User: The target is a PIN domain-containing protein from Thermoprotei.

Target sequence: MASLTVIFVDTNILYHILHKTPRTEEALDLLEENPGDYVIDMVVHNEILYASTMHYLEHKLGIRGAYSARKWIKKHGYPKEVINAIKELFKRLNIRLLSSIYTEPELYDVLVQFRLLPSDAIIALTCKHYGINIILTFDEDFKRVPWLNVIP

Starting minibinder: KKKSLRKKLYFLQKLFKRSQKNNIDTEAYFEAAMDEFDSSDDDDESDDEEEEKILEAAEKLLKKR

Computed backbone of the complex, before any changes:
Amino acid sequence: MASLTVIFVDTNILYHILHKTPRTEEALDLLEENPGDYVIDMVVHNEILYASTMHYLEHKLGIRGAYSARKWIKKHGYPKEVINAIKELFKRLNIRLLSSIYTEPELYDVLVQFRLLPSDAIIALTCKHYGINIILTFDEDFKRVPWLNVIP
Amino acid sequence: KKKSLRKKLYFLQKLFKRSQKNNIDTEAYFEAAMDEFDSSDDDDESDDEEEEKILEAAEKLLKKR
Repeated sequence: MASLTVIFVDTNILYHILHKTPRTEEALDLLEENPGDYVIDMVVHNEILYASTMHYLEHKLGIRGAYSARKWIKKHGYPKEVINAIKELFKRLNIRLLSSIYTEPELYDVLVQFRLLPSDAIIALTCKHYGINIILTFDEDFKRVPWLNVIP
Repeated sequence: KKKSLRKKLYFLQKLFKRSQKNNIDTEAYFEAAMDEFDSSDDDDESDDEEEEKILEAAEKLLKKR
């Protein structure tokens, strides 16, 4: 297997690739322009599952909101279509799932110093611990993280 | 000649939407459709008709009762 650069892929990139949106073309362009060994962590995995499930429930069933989604899933089970679509997405992009890595003091320092939401702070710290310096994301907040080169 | 990644990902979007419409939720369905799309020739004529045939074939294969 020929490896290039390790690149962290944020949830919003994956979302626009899996679901047709006005930003799908932009997300696909970023992947074509930036080939590499793509990775995600447990935060991104959790978020793409949640976001794709909410998308599925809204567009197939007209169900909106976390409370209604929780009730539907309790009654009918988790939608396997979402799981299977995400599995194929990861296969096609050859995505590796990394364990998220941070300590409690590191997280609090990053939250305060770089003014990030908690999920973004965990992603930034995970990248730091694995020596990953490149992130694909539409979230400009990552530009405040000095060890990350944000694409675009 | 293999399909570009961009074409594969657009096909996955279509497949996911089709699985929702037709209530086909099996891993085998997704794998079969994606594998057939990967194996078809990329002659710059990956039009909607070819993709529809692939989706229909995967659906027929997996619609046993």

Reply: Every structure and binding effect discussed here is a computational prediction, not a measurement.

User: If we make K8Q in the binder, do we lose affinity?

Reply: No, we gain predicted affinity. K8, in the first helix, puts a positive charge near target R92, whereas Q8 hydrogen-bonds to that arginine and rests against it. Trading repulsion for a polar partner likely explains the gain. K8Q enters the working design.

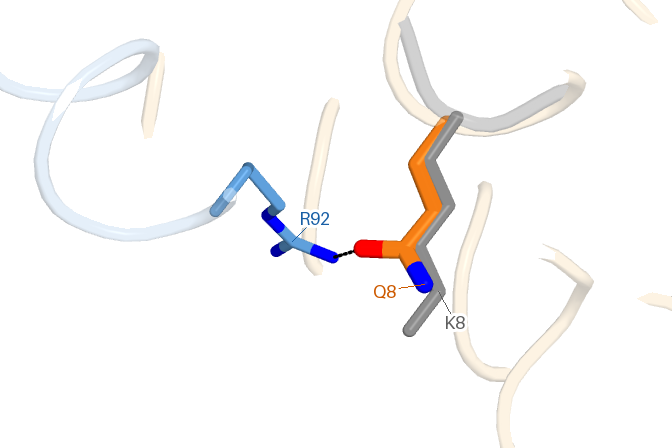
K8Q beside target R92, with the old side chain gray, the new one orange and target residues blue. Only one of the repeated predictions is pictured each time, with dashes for its possible hydrogen bonds; only those that persist from model to model count as bonds in the text.

User: What happens to binding if we go with F16Y?

Reply: It is predicted to improve. Either ring lies against target L18, H19, E81, V82 and A85, so these contacts don't explain the preference. Elsewhere, binder Q20 gains a backbone hydrogen bond with target K60, and binder Q13 leaves target L18. F16Y is carried forward.

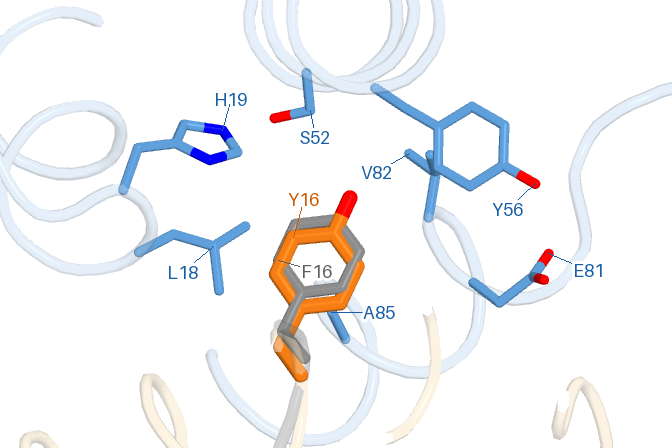
F16Y among target L18, H19, E81, V82 and A85.

User: Does Y10Q/T26S/D43G do anything to binding at all?

Reply: Not really, it's neutral in the predictions. Binder Q10 still touches target L28 but lacks tyrosine's hydrogen bond to target E25. Binder S26 only grazes target N84, where T26 has a backbone hydrogen bond, and loop position 43 has no lasting contact either way. None is kept.

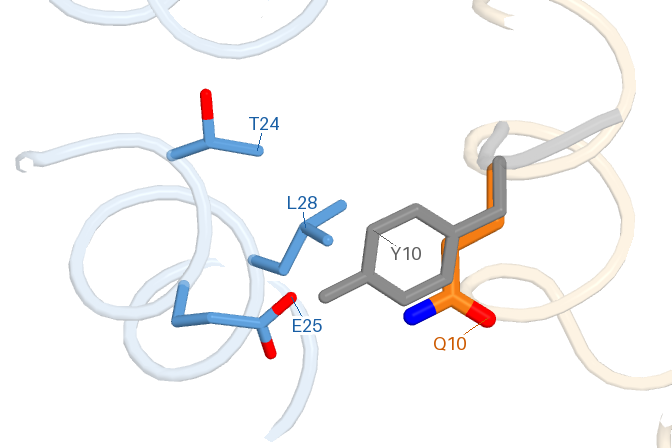
Y10Q with target T24, E25 and L28.

User: Should K21E be considered a gain-of-binding variant?

Reply: No, computed binding is about the same. Neither side chain at this first-helix position holds on to the target, which probably explains why reversing the charge matters so little. The working design retains K21.

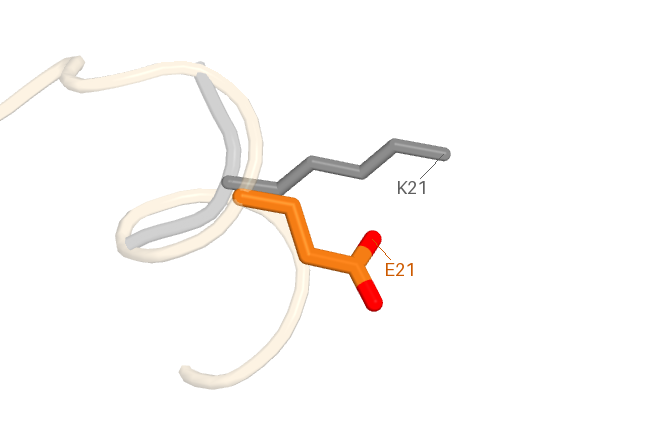
K21E, with no target residue near enough to draw.

User: Should I expect K17M to leave binding intact, or change it?

Reply: Expect it to stay intact. Binder K17 only brushes target K20, and methionine finds no steady partner, so there seems little to lose or gain. The replacement is set aside.

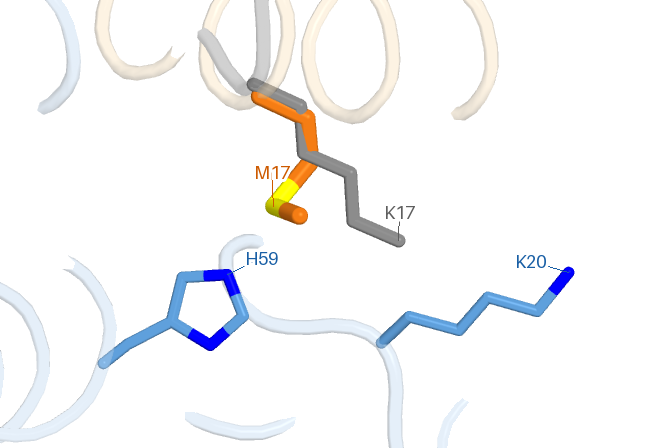
K17M with target K20 and H59.

User: Would you expect E45D/R65Q to help this binder engage the target?

Reply: No, modelled engagement seems unaffected. Binder position 45 is in a loop and 65 ends the chain, both without stable target contacts before or after. The working design stays as it is.

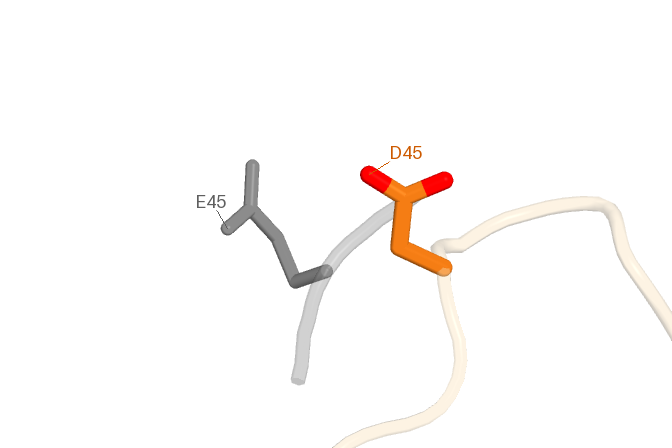
E45D, with no target residue close enough to show.

User: If we make Y10F/Q13E, do we lose affinity?

Reply: Yes, predicted affinity falls. Binder F10 lacks the hydroxyl that bonds to target E25. Binder E13 still meets target K20, but loses glutamine's packing against target I17 and the hydrogen bond to its backbone.

Glutamate cannot donate a hydrogen bond as glutamine can, and the earlier step with Y10Q loses the E25 bond without evident cost. That points to Q13E, though it isn't isolated. Both are dropped.

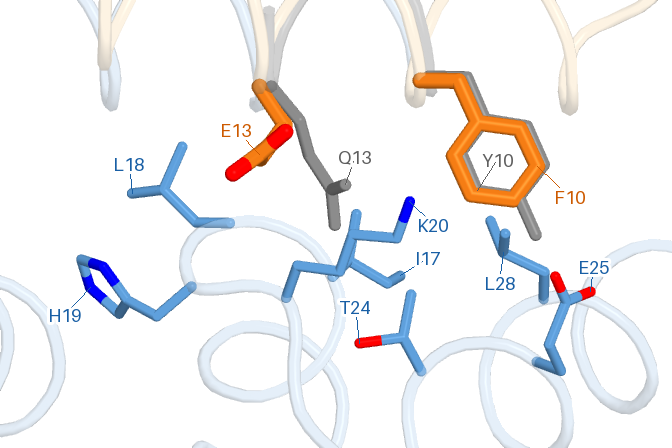
Y10F/Q13E with target I17, K20, E25 and L28.

User: What happens to binding with K17I/M34F?

Reply: Nothing really; the prediction is roughly unchanged. Binder I17 skims target K20 as lysine does, and F34, in the second helix, takes over methionine's place against target E88 and R92. Other contacts shift in both directions. Neither replacement is adopted.

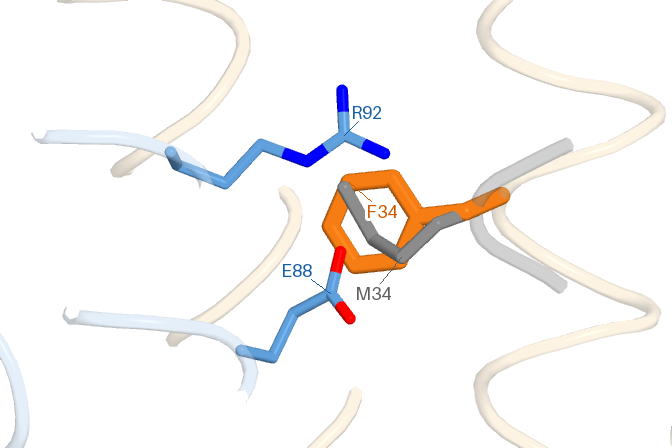
M34F with target E88 and R92.

User: Does E31K/E51F do anything to binding?

Reply: Yes, it strengthens predicted binding. Neither binder position, 31 in the second helix or 51 in the third, steadily touches the target before or after. However, binder D25 no longer sits near the like-charged target E81, and binder T26 settles against target K80 and E81, while binder N23 loses its hydrogen bond to target K60.

The benefit may therefore be indirect, and neither replacement can take the credit alone. Both join the working design.

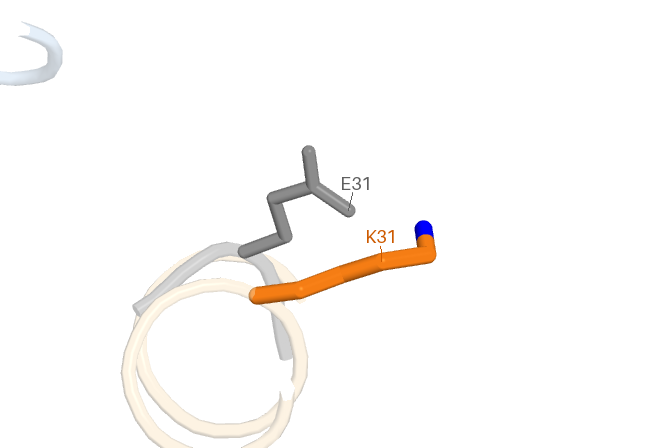
E31K, with no target residue within drawing range.

User: Should F30L be considered a gain-of-binding variant?

Reply: No, it is predicted to lose binding. F30 reaches from the binder's second helix to target N84 and A85, while leucine reaches only N84. Binder L12 and T26 also lose some packing. The small alanine probably leaves room that a broad ring fills better. F30 stays.

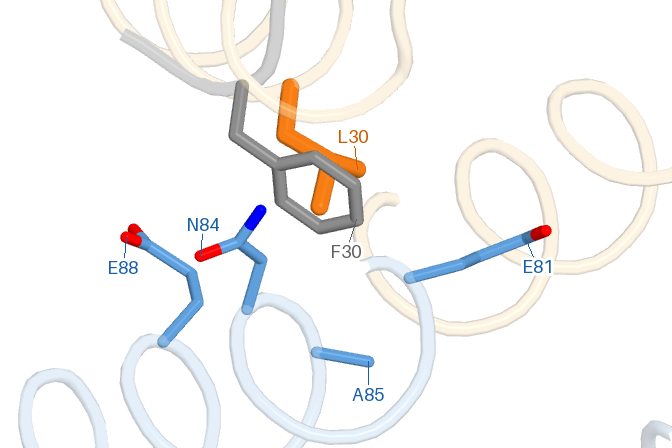
F30L with target E81, N84, A85 and E88.

User: Should I expect E27D to leave binding intact, or change it?

Reply: The prediction leaves it intact. Binder E27 lightly touches target N84 and K87, and the shorter aspartate hydrogen-bonds to N84. A bond at the rim competes with water, which may be why it adds little. E27D is not kept.

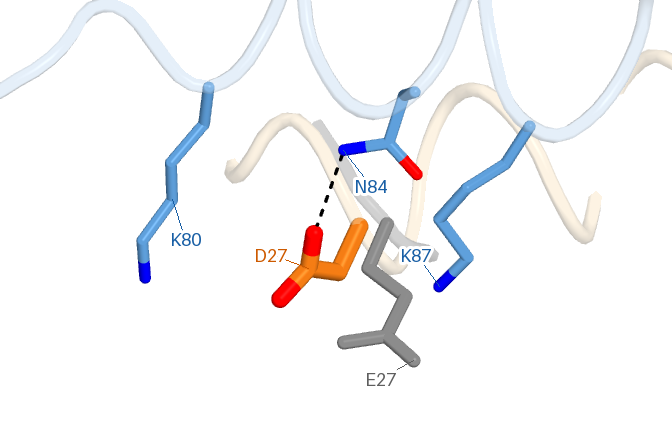
E27D with target K80, N84 and K87.

User: Would you expect F30R to help the binder engage?

Reply: No, it is expected to hinder engagement severely. Arginine stays against target N84 and forms a salt bridge with target E88, but gives up target A85. Binder L12, Y16 and Q20 lose packing too.

Both leucine and arginine miss A85, suggesting that covering this nonpolar spot matters more than adding a charge pair. The working design keeps F30.

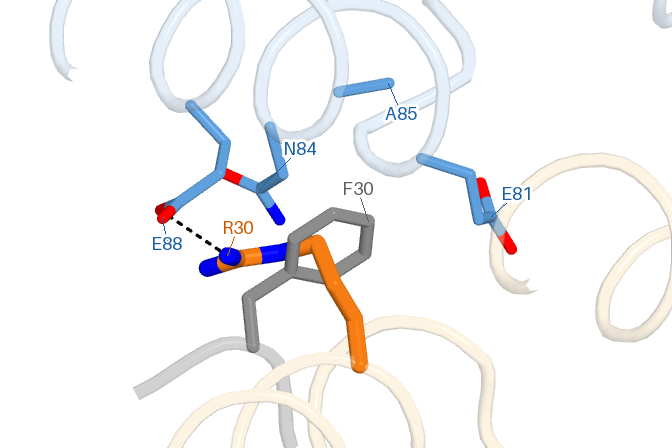
F30R with target E81, N84, A85 and E88.

User: If we make Y16F/T26L, do we lose affinity?

Reply: Yes, computed affinity falls sharply. Binder F16 keeps tyrosine's partners and adds target Y56. Binder L26 remains against target K80 and E81, with a backbone hydrogen bond to target N84 in place of packing.

These contacts don't explain so large a loss. Y16F undoes an earlier favorable step and plausibly contributes, but the bulkier leucine may too. Neither is carried forward.

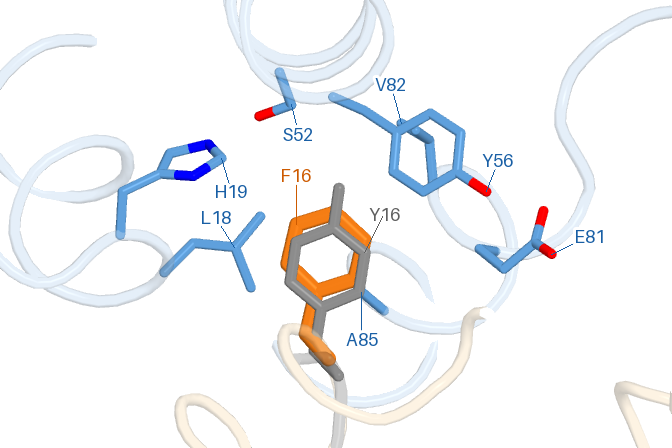
Y16F among target L18, H19, Y56, E81, V82 and A85.

User: What happens if we go with M34F alone?

Reply: Predicted binding is roughly unchanged. The ring again lies along target E88 and R92, as methionine does. Either nonpolar side chain seems able to cover the carbon stems of these charged residues. M34 remains.

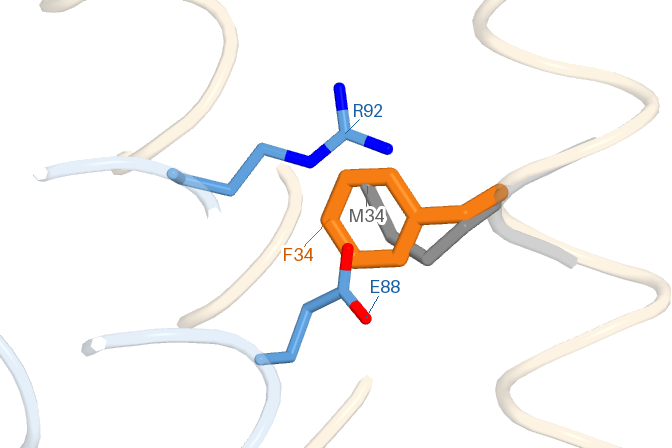
M34F beside target E88 and R92.

User: Does R6Q/Q20M do anything to binding at all?

Reply: Yes, it greatly weakens modelled binding. R6, early in the binder's first helix, forms salt bridges with target E25, D29 and E32. Glutamine still hydrogen-bonds to D29 and E32 but brings no charge to this acidic patch. Binder M20 stays against target Y56, without Q20's backbone hydrogen bond to target K60.

The lost charge pairing is the likelier cause, although this step doesn't separate the replacements. Both are discarded.

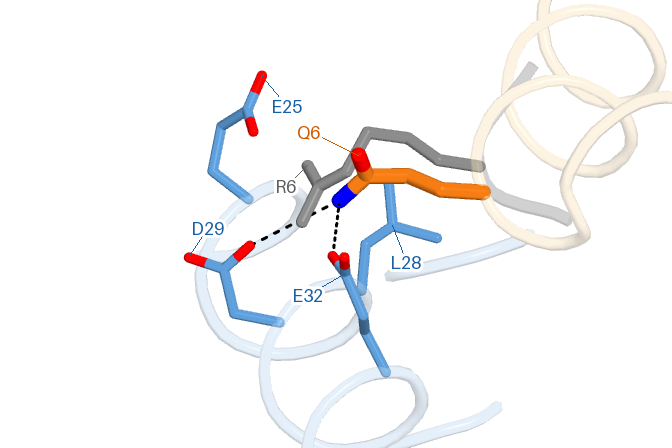
R6Q with target E25, L28, D29 and E32.

User: Should Y10Q/T26S/E36L be considered a gain-of-binding variant?

Reply: Yes, it gains binding in the predictions. Binder S26 keeps threonine's contacts with target K80 and E81, and hydrogen-bonds to target N84 where threonine only rests against it. Binder Q10 holds target L28 but releases target E25, and position 36 in the second helix has no steady partner either way.

The serine bond may help, but Y10Q/T26S is neutral alongside D43G in an earlier design, so E36L or the changed background could matter. All three enter the working design.

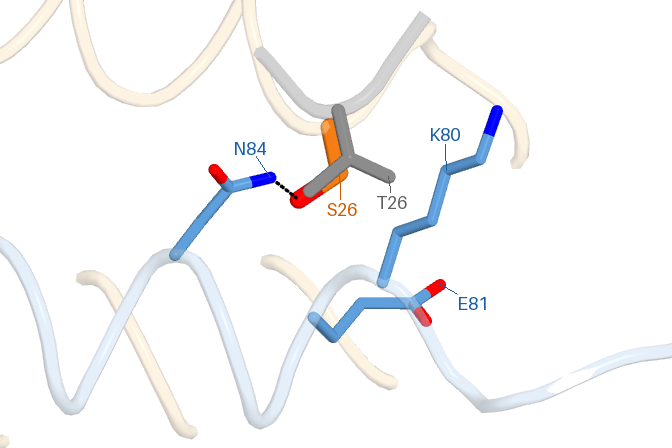
T26S with target K80, E81 and N84.

User: Should I expect K17M/S40D to leave binding intact, or change it?

Reply: It is predicted to stay intact. Binder position 17 goes from no stable contact to a glancing one with target K20, and loop position 40 remains unengaged. Neither replacement is retained.

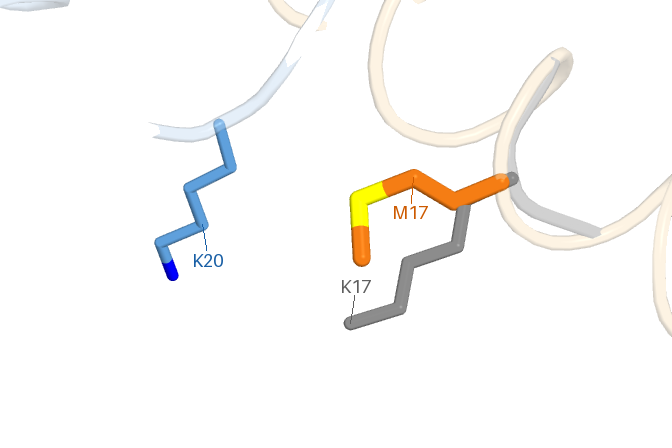
K17M with target K20.

User: Would you expect R65Q on its own to help?

Reply: No, computed engagement seems unaffected. The binder's terminal residue makes no lasting target contact as arginine or glutamine, in line with the E45D/R65Q step. The working design is unchanged.

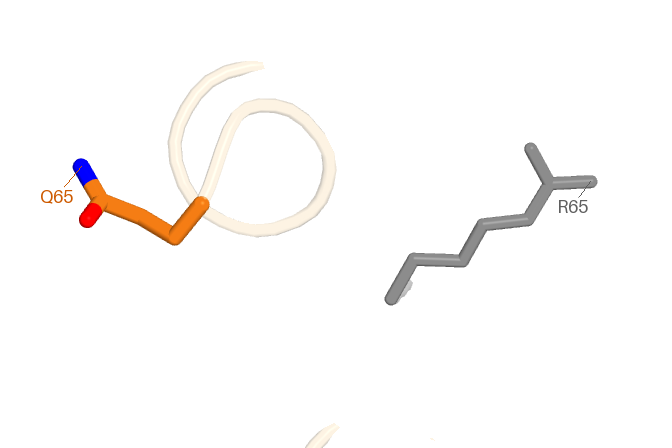
R65Q, with the old binder laid onto the new pose and no target residue near enough to draw.

User: If we make L5S, do we lose affinity?

Reply: Yes, predicted affinity falls steeply, and the binder sits differently on the target. Serine still touches target L93, as leucine does, but is small and polar. Leucine's nonpolar bulk probably holds the start of the first helix in place. L5S is rejected.

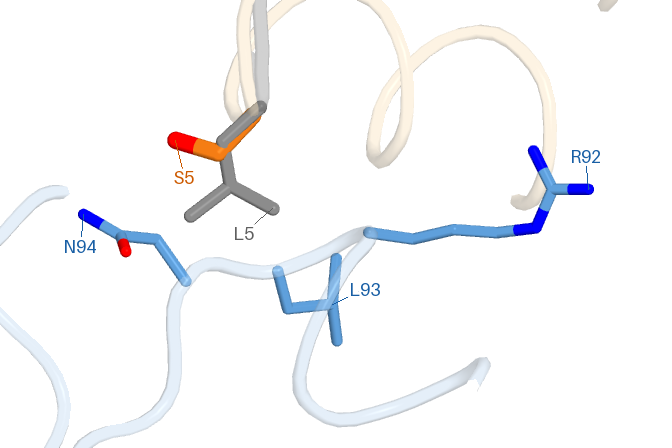
L5S with target R92, L93 and N94, the old binder laid onto the new pose.

User: Which design is best overall?

Reply: The one carrying K8Q/Y10Q/F16Y/T26S/E31K/E36L/E51F. Its predicted binding is far better than the starting design's, and its interface is modelled with confidence.

Final sequence: KKKSLRKQLQFLQKLYKRSQKNNIDSEAYFKAAMDLFDSSDDDDESDDEEFEKILEAAEKLLKKR

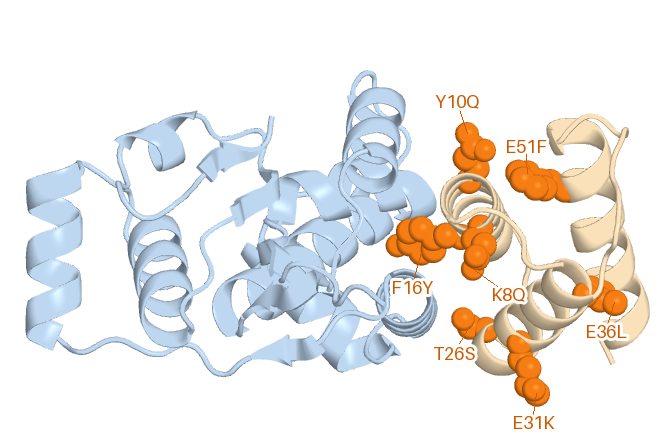
The whole final complex, with the target pale blue, the binder pale orange and side chains that differ from the start as orange spheres.

User: What does this target want from a binder?

Reply: The predictions favor a first helix that combines nonpolar anchors with well-matched polar groups. That means leucine at 5 against target L93, neutral glutamine at 8 beside target R92, and tyrosine at 16 over target L18, V82 and A85. Paired replacements also suggest arginine at 6 for target E25, D29 and E32, and a hydrogen-bond donor at 13 for the backbone of target I17. Binder L9 and L12 add nonpolar packing, though neither is varied.

On the second helix, they favor phenylalanine at 30 over target N84 and A85, and accept methionine or phenylalanine at 34. A small polar residue seems to suit 26, and binder D38 pairs with target R92. Binder positions 17, 21, 27 and 65 tolerate the replacements tried, while the favorable sets containing E31K, E51F and E36L hint that residues outside the interface can matter.

The predictions argue against serine at 5 and against leucine or arginine at 30, even when a new salt bridge forms. With less certainty, they also disfavor removing the charge at 6, placing an acid at 13, or putting leucine at 26.